Researcher: The target is the bacterial ribonuclease VapC: MTSRSLLSAPRRPSHSDDRLTPRAVNVLVHAHRRDAPDHPKHRKWLEATLGADSAYGVSDLVLSGFLRVVTHPRVFREPTPLESALAFVHEVRDRPNAVEIVPGPRHWEIFTRLCRECGVRGNLVPDAWLAALAVESGCEWVTTDRDFARFPGLRWGHPLQAGLRPS

The starting minibinder is: MKSDEEKFEEFLEFERKYSKYLNFITRQVHKAYRKLREEGSERHRRIFRRAIRNFYESKREILEELS

Predicted structure:
């Protein structure tokens, strides 16, 4: 029995616009934007996740990062209009099997431990914060960003990679 | 006789397991039940039953560990 579906991390906050494009492009951006890499596969994965009987976790921090990215004129030539982006967010957030993931009583301790153990600084701090959400809740963290492999105790996976068959 | 530190360590171990319960399974049950009351489809009922089963399984695991 598993709560296996956790939506991907938001992209990390950029440094300045000139220093960084979002490196942790999350699964939501790919599933939403037709011009994103592997969009049809990400959309299919998302639709299967939303329509399943099993639960998935969603963080409002991830959803706010999604909104920032898809509406951003420096990220997309034709940014998503805000109302369209909000409709997508509500579709993901309002399903009966969508579970809000928020920090619980142990989140801060887990977060700061990850920062110490992994030498986290600067732009990696938000990744540690999100990893701590997954560790505390016991969810699998679903992301395309392999940098999350650095966090001890984190179960994570790529939505499109065909690993061993689920049984 | 357990020291205060040992007692607190026992509390932390229990909290770690219970925190998973609060942060996912408890929220899962509340969400699924609220949606079931709002709409009441067979899918909503299946989702609620899965959530409540997860709760009982987690409760049993915690109690077994304490015994």
């Amino acid at each position: 029995m598993t709560s296996r579906s956790l939506l991907s991390a938001p992209r990390r906050p950029s440094h300045s616009d000139d220093r960084l494009t979002p490196r942790a492009v999350n699964v939501l951006v790919h599933a939403h934007r037709r011009d994103a890499p592997d969009h049809p596969k990400h959309r299919k994965w998302l639709e299967a996740t939303l329509g399943a009987d099993s639960a998935y976790g969603v963080s409002d921090l991830v959803l706010s990062g999604f909104l920032r990215v898809v509406t951003h004129p420096r990220v997309f030539r034709e940014p998503t209009p805000l109302e369209s982006a909000l409709a997508f967010v509500h579709e993901v957030r309002d399903r009966p099997n969508a579970v809000e993931i928020v920090p619980g009583p142990r989140h801060w301790e887990i977060f700061t431990r990850l920062c110490r153990e992994c030498g986290v600084r600067g732009n990696l701090v938000p990744d540690a914060w999100l990893a701590a959400l997954a560790v505390e809740s016991g969810c699998e963290w679903v992301t395309t960003d392999r940098d999350f492999a650095r966090f001890p105790g984190l179960r994570w996976g790529h939505p499109l990679q065909a690993g061993l068959r689920p049984s | 006789m357990k020291s205060d530190e040992e007692k607190f360590e026992e509390f932390l171990e229990f909290e770690r397991k219970y925190s998973k319960y609060l942060n996912f399974i408890t929220r899962q049950v509340h969400k699924a039940y609220r949606k079931l009351r709002e709409e009441g489809s067979e899918r909503h009922r299946r989702i609620f039953r899965r959530a409540i089963r997860n709760f009982y399984e987690s409760k049993r695991e915690i109690l077994e560990e304490l015994s």

All structures and binding outcomes here are computed predictions, not measurements.

How does the binder replacement p.Ile47Thr fare?

Modeller: Ile47, in the binder's second helix, rests against target Asp53, Pro96 and Asn97. The mutant is predicted to bind worse than the start. It has no reliable pose, but smaller, more polar threonine probably covers these loop residues less well.

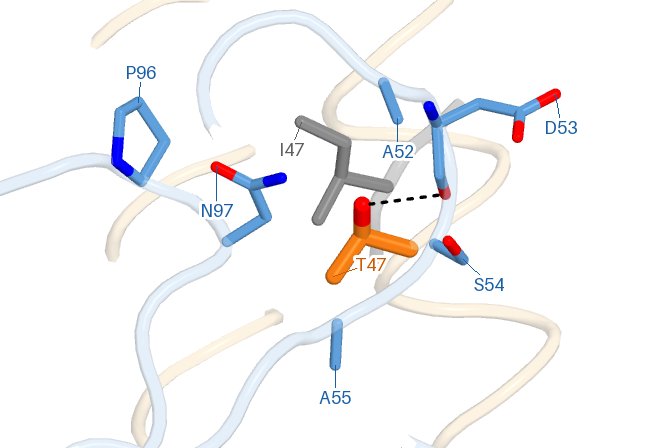
Replacement p.Ile47Thr, with the old side chain gray, the new one orange, and target residues including Asp53, Pro96 and Asn97 blue. The close-ups each come from a single predicted structure, whose polar contacts are dashed; the description keeps to bonds found in a majority of the models.

Researcher: And p.Ile47Arg?

Modeller: This removes the same isoleucine contacts, and predicted binding is again worse than the start. The placement is uncertain, though a long, charged side chain may suit this patch poorly.

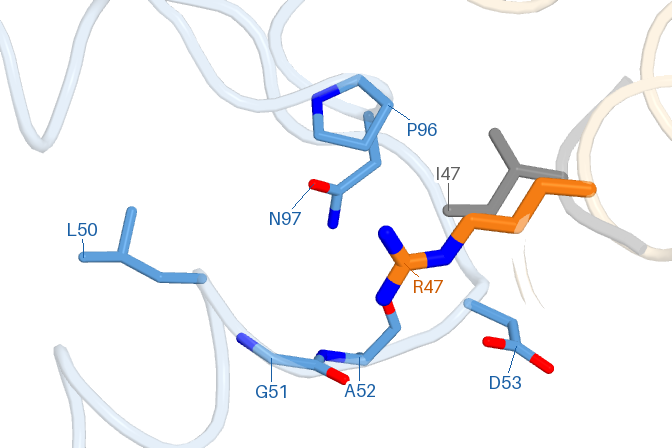
Replacement p.Ile47Arg, overlaid on the earlier pose near target Asp53 and Pro96.

Researcher: What about p.Phe24Thr with p.Arg43Val?

Modeller: Binder Phe24, in the first helix, touches target Ala55, Tyr56, Val99, Ile101 and Cys139. Binder Arg43, in the second, hydrogen-bonds to the target's Leu50–Ala52 backbone and Asn97, and forms a salt bridge with Asp53. The mutant is predicted to bind worse, without a dependable pose. Lost hydrophobic packing, lost polar contacts or both could be responsible.

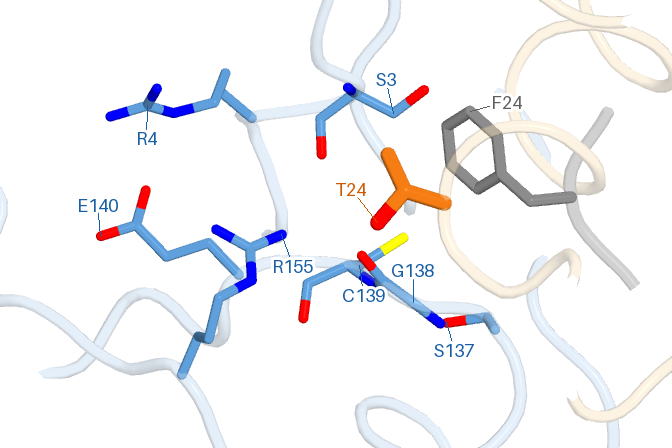
Replacement p.Phe24Thr, overlaid on the earlier pose near target Ser137 and Cys139.

Researcher: And p.Glu15Lys with p.Ala51Gln?

Modeller: Binder Glu15 lies against target Arg106, while binder Ala51 has no lasting contact. Predicted binding is worse, so the start remains the current lead. No clear pose emerges. Lysine might repel that arginine, or glutamine might crowd the interface.

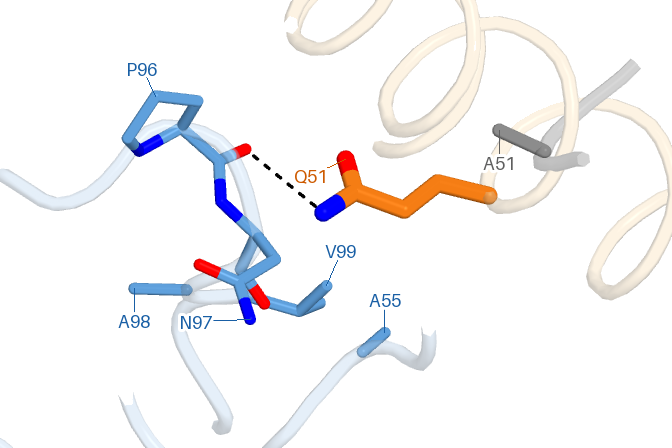
Replacement p.Ala51Gln, with target Ala55, Pro96 and Val99.

Researcher: What happens with p.Arg50Ala and p.Asn54Tyr?

Modeller: In the binder's second helix, Arg50 touches target Asp53 and Ser54, while binder Asn54 has no steady partner. This mutant is predicted to bind far better and becomes the current lead. Its Tyr54 lies against target Thr2 and Arg4, and its Ala50 only grazes target Arg4 and Asp53. The first helix's contacts also change: Lys20 reaches target Pro105, Asn23 bonds to the target's Val102 backbone, and Glu15 leaves target Arg106. The aromatic ring may add useful packing, but neither replacement can be credited alone.

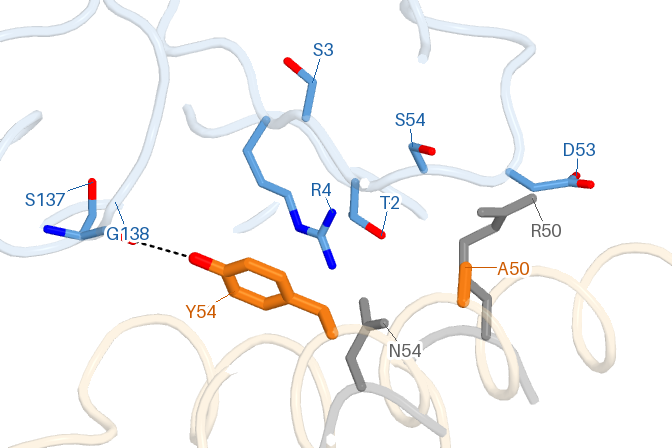
Replacements p.Arg50Ala and p.Asn54Tyr, with target Thr2, Arg4 and Asp53.

Researcher: On that lead, what do p.Arg43Lys and p.Ile47Arg do?

Modeller: Binder Arg43 bonds to the target's Leu50–Ala52 backbone and Asn97, beside the patch that binder Ile47 covers. The pair is predicted to bind far worse and cannot be placed reliably. Lysine keeps the charge but probably cannot reproduce arginine's spread of hydrogen bonds, and p.Ile47Arg is already unfavorable alone.

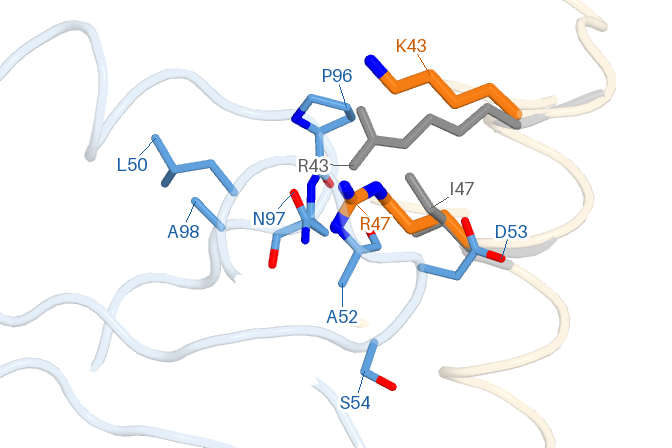
Replacements p.Arg43Lys and p.Ile47Arg, overlaid on the earlier pose near target Asp53 and Asn97.

Researcher: And p.Lys35Leu?

Modeller: In the current lead, Lys35 of the first helix makes no consistent target contact. The mutant is predicted to bind better, and the replacement is carried forward. Leucine settles against target Pro96, whose nonpolar ring plausibly prefers a hydrophobic neighbor.

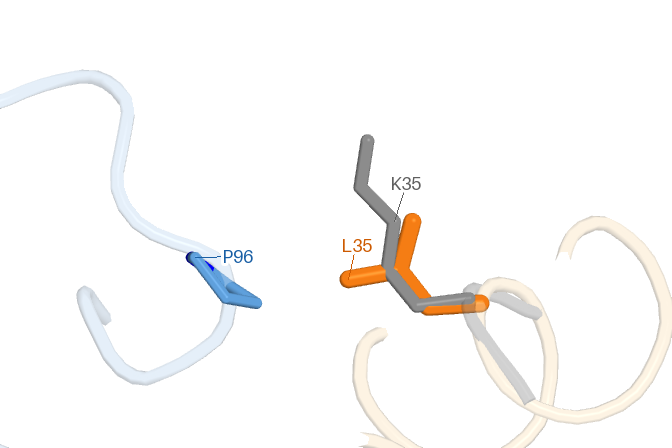
Replacement p.Lys35Leu, with target Pro96.

Researcher: What about p.Lys31Glu with p.Ile47Leu?

Modeller: Binder Lys31 hydrogen-bonds to the backbone of target Arg95 and Ala98 and, like binder Ile47, touches target Pro96. Predicted binding is far worse, with no trustworthy pose. Glutamate cannot donate hydrogen bonds to backbone carbonyls, a likely cost, although leucine's different branching may also matter.

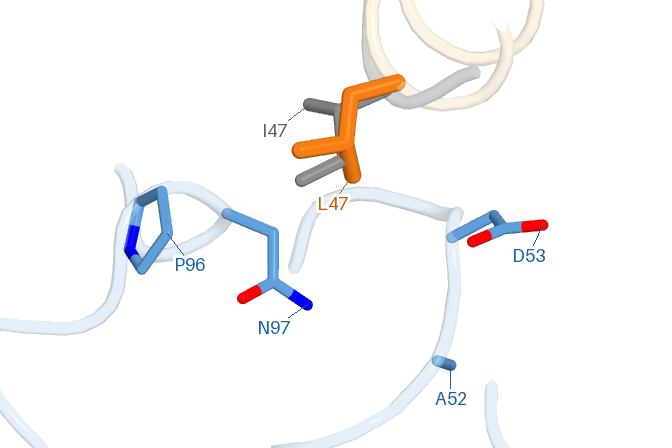
Replacement p.Ile47Leu, with target Asp53, Pro96 and Asn97.

Researcher: And p.Lys20Ser with p.Phe24Tyr?

Modeller: Binder Lys20 touches target Pro105 and makes a backbone hydrogen bond with target Arg106. Binder Phe24 sits among target Arg4, Val99, Ile101, Ser137 and Cys139. This mutant is predicted to bind far worse, and its placement is unresolved. The added hydroxyl may fit badly in a largely nonpolar site, and serine may lose the proline contact.

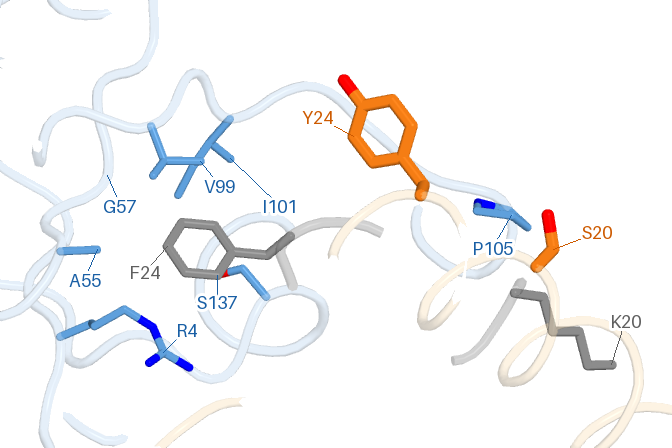
Replacements p.Lys20Ser and p.Phe24Tyr, overlaid on the earlier pose near target Val99, Ile101 and Pro105.

Researcher: How does p.Ile47Arg fare alone in the current lead?

Modeller: The isoleucine still covers target Asp53, Pro96 and Asn97. The mutant is predicted to bind far worse. Arginine reaches the same residues, but both it and binder Arg43 now lie near target Arg95, and Arg43 loses its bond to target Leu50 and its packing against Gly51. Charge repulsion and a disturbed neighbor are likely reasons.

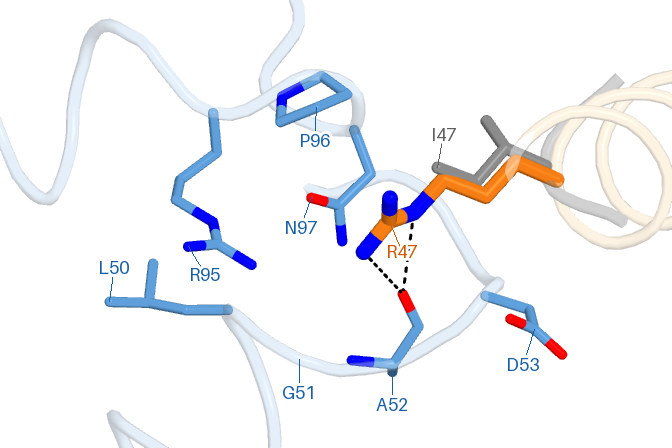
Replacement p.Ile47Arg, with target Asp53, Arg95 and Pro96.

Researcher: What about p.Tyr54Trp?

Modeller: Binder Tyr54 rests on target Thr2 and Arg4. Predicted binding is about the same, so tyrosine stays. Tryptophan touches target Gly138 instead, and binder Phe24 gains target Gly57, perhaps an even exchange.

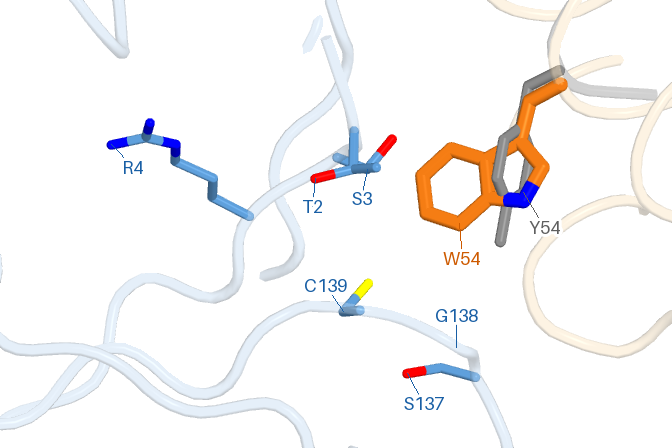
Replacement p.Tyr54Trp, with target Thr2, Arg4 and Gly138.

Researcher: And p.Lys31Tyr with p.Arg43Asn?

Modeller: Both original residues bond to the target's backbone, the lysine at Arg95 and Ala98, the arginine at Leu50–Ala52. The mutant is predicted to bind far worse, with no convincing pose. Asparagine is probably too short, and tyrosine too rigid, to preserve those bonds, though their effects cannot be separated.

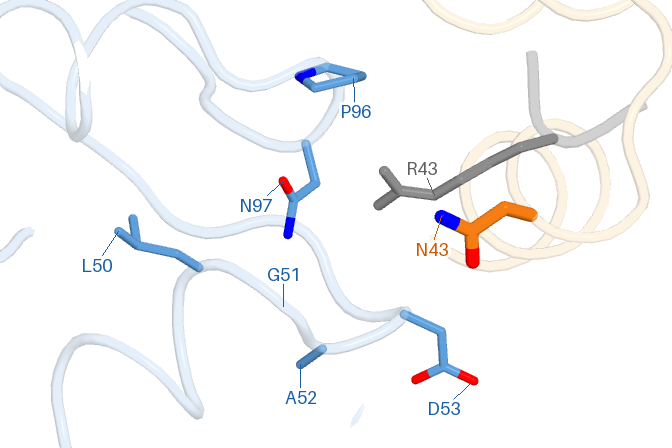
Replacement p.Arg43Asn, with target Leu50, Gly51 and Ala52.

Researcher: What do p.Lys20Asp and p.Arg43Thr do?

Modeller: The lysine meets target Pro105 and Arg106, while the arginine holds target Leu50–Ala52 and Asn97. Binding is predicted to be far worse, and the arrangement is uncertain. Both new side chains may simply lack the necessary reach.

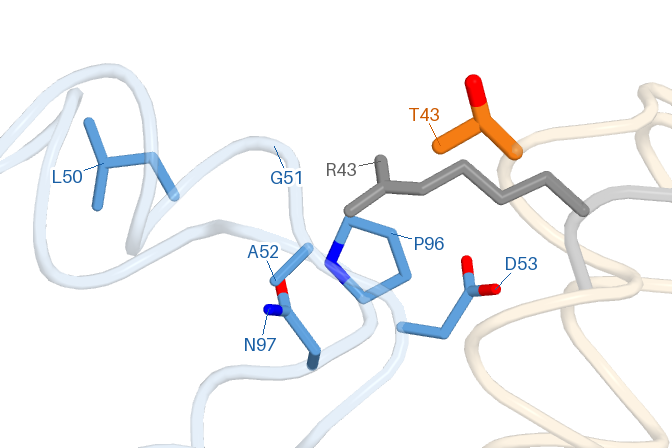
Replacement p.Arg43Thr, overlaid on the earlier pose near target Gly51 and Asn97.

Researcher: And p.Arg43Tyr with p.Tyr54Gln?

Modeller: The arginine makes those same bonds, and binder Tyr54 touches target Thr2 and Arg4. This mutant is predicted to bind worse. Its Tyr43 instead bonds to target Arg95 and touches Pro96. Its Gln54 keeps both partners, while binder Gln28 loses a hydrogen bond to target Arg4. Losing arginine's backbone bonds is a plausible cost, though glutamine may contribute.

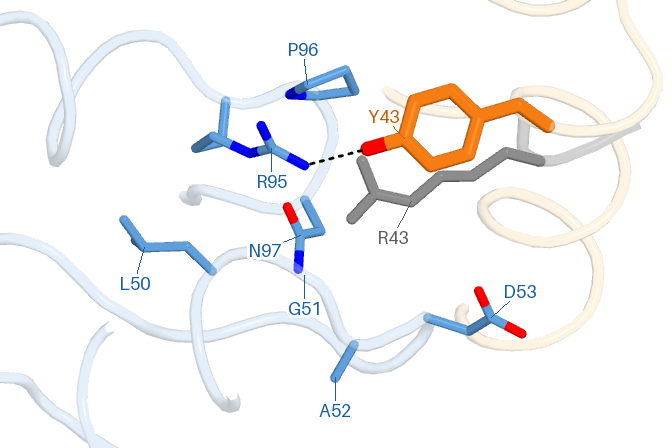
Replacement p.Arg43Tyr, with target Gly51, Arg95 and Pro96.

Researcher: What about p.Leu35Phe?

Modeller: Binder Leu35 sits against target Pro96. Predicted binding is worse. Phenylalanine keeps that contact, but binder Lys20 and Gln28 lose their hydrogen bonds to target Arg106 and Arg4, respectively. The larger ring may shift the helix.

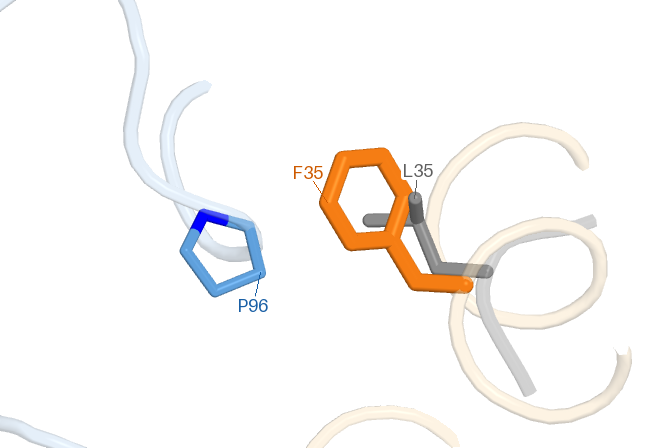
Replacement p.Leu35Phe, with target Pro96.

Researcher: And p.Thr26Ser with p.Gln28Met?

Modeller: In the binder's first helix, Thr26 has no stable target contact, while Gln28 bonds to target Arg4 and touches target Ala55 and Val99. The mutant is predicted to bind better and becomes the current lead. Serine also lacks a steady partner. Methionine keeps both nonpolar contacts without the hydrogen bond, binder Phe24 gains target Gly57, and binder Lys20 loses its bond to target Arg106. Methionine may suit this hydrophobic surface better, but serine's contribution is unknown.

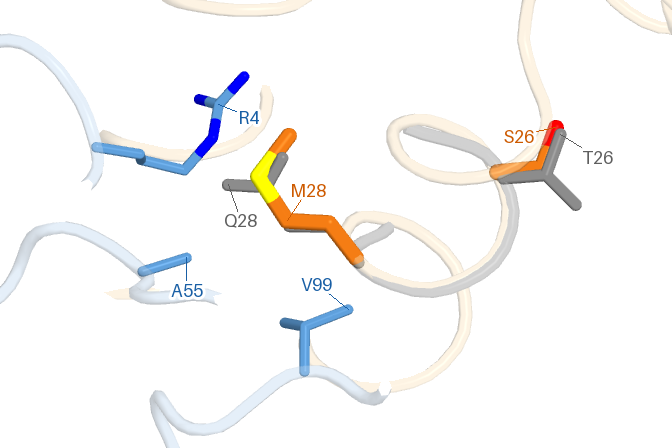
Replacements p.Thr26Ser and p.Gln28Met, with target Arg4, Ala55 and Val99.

Researcher: Which design ranks highest overall?

Modeller: That one, which is predicted to bind far better than the start and has a confidently modelled interface. It carries p.Thr26Ser, p.Gln28Met, p.Lys35Leu, p.Arg50Ala and p.Asn54Tyr.

Its sequence is: MKSDEEKFEEFLEFERKYSKYLNFISRMVHKAYRLLREEGSERHRRIFRAAIRYFYESKREILEELS

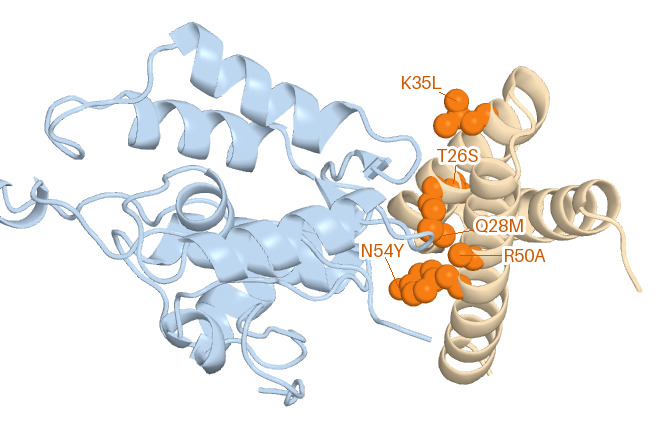
The final complex, with the target pale blue, the binder pale orange and side chains that differ from the start as orange spheres.

Researcher: What does this target want from a binder?

Modeller: The predictions favor nonpolar packing in two areas: binder Phe24 and Met28 around target Val99, and binder Leu35 and Ile47 around target Pro96. They also favor long hydrogen-bond donors, binder Lys31 and Arg43, reaching the target's backbone. At binder position 54, tyrosine and tryptophan fare similarly.

They argue against threonine or arginine at binder position 47, where positive charge approaches target Arg95, and prefer leucine to lysine or phenylalanine at 35. They also caution against replacing binder Lys20, Phe24, Lys31 or Arg43, even with similar residues, although that evidence comes entirely from paired replacements.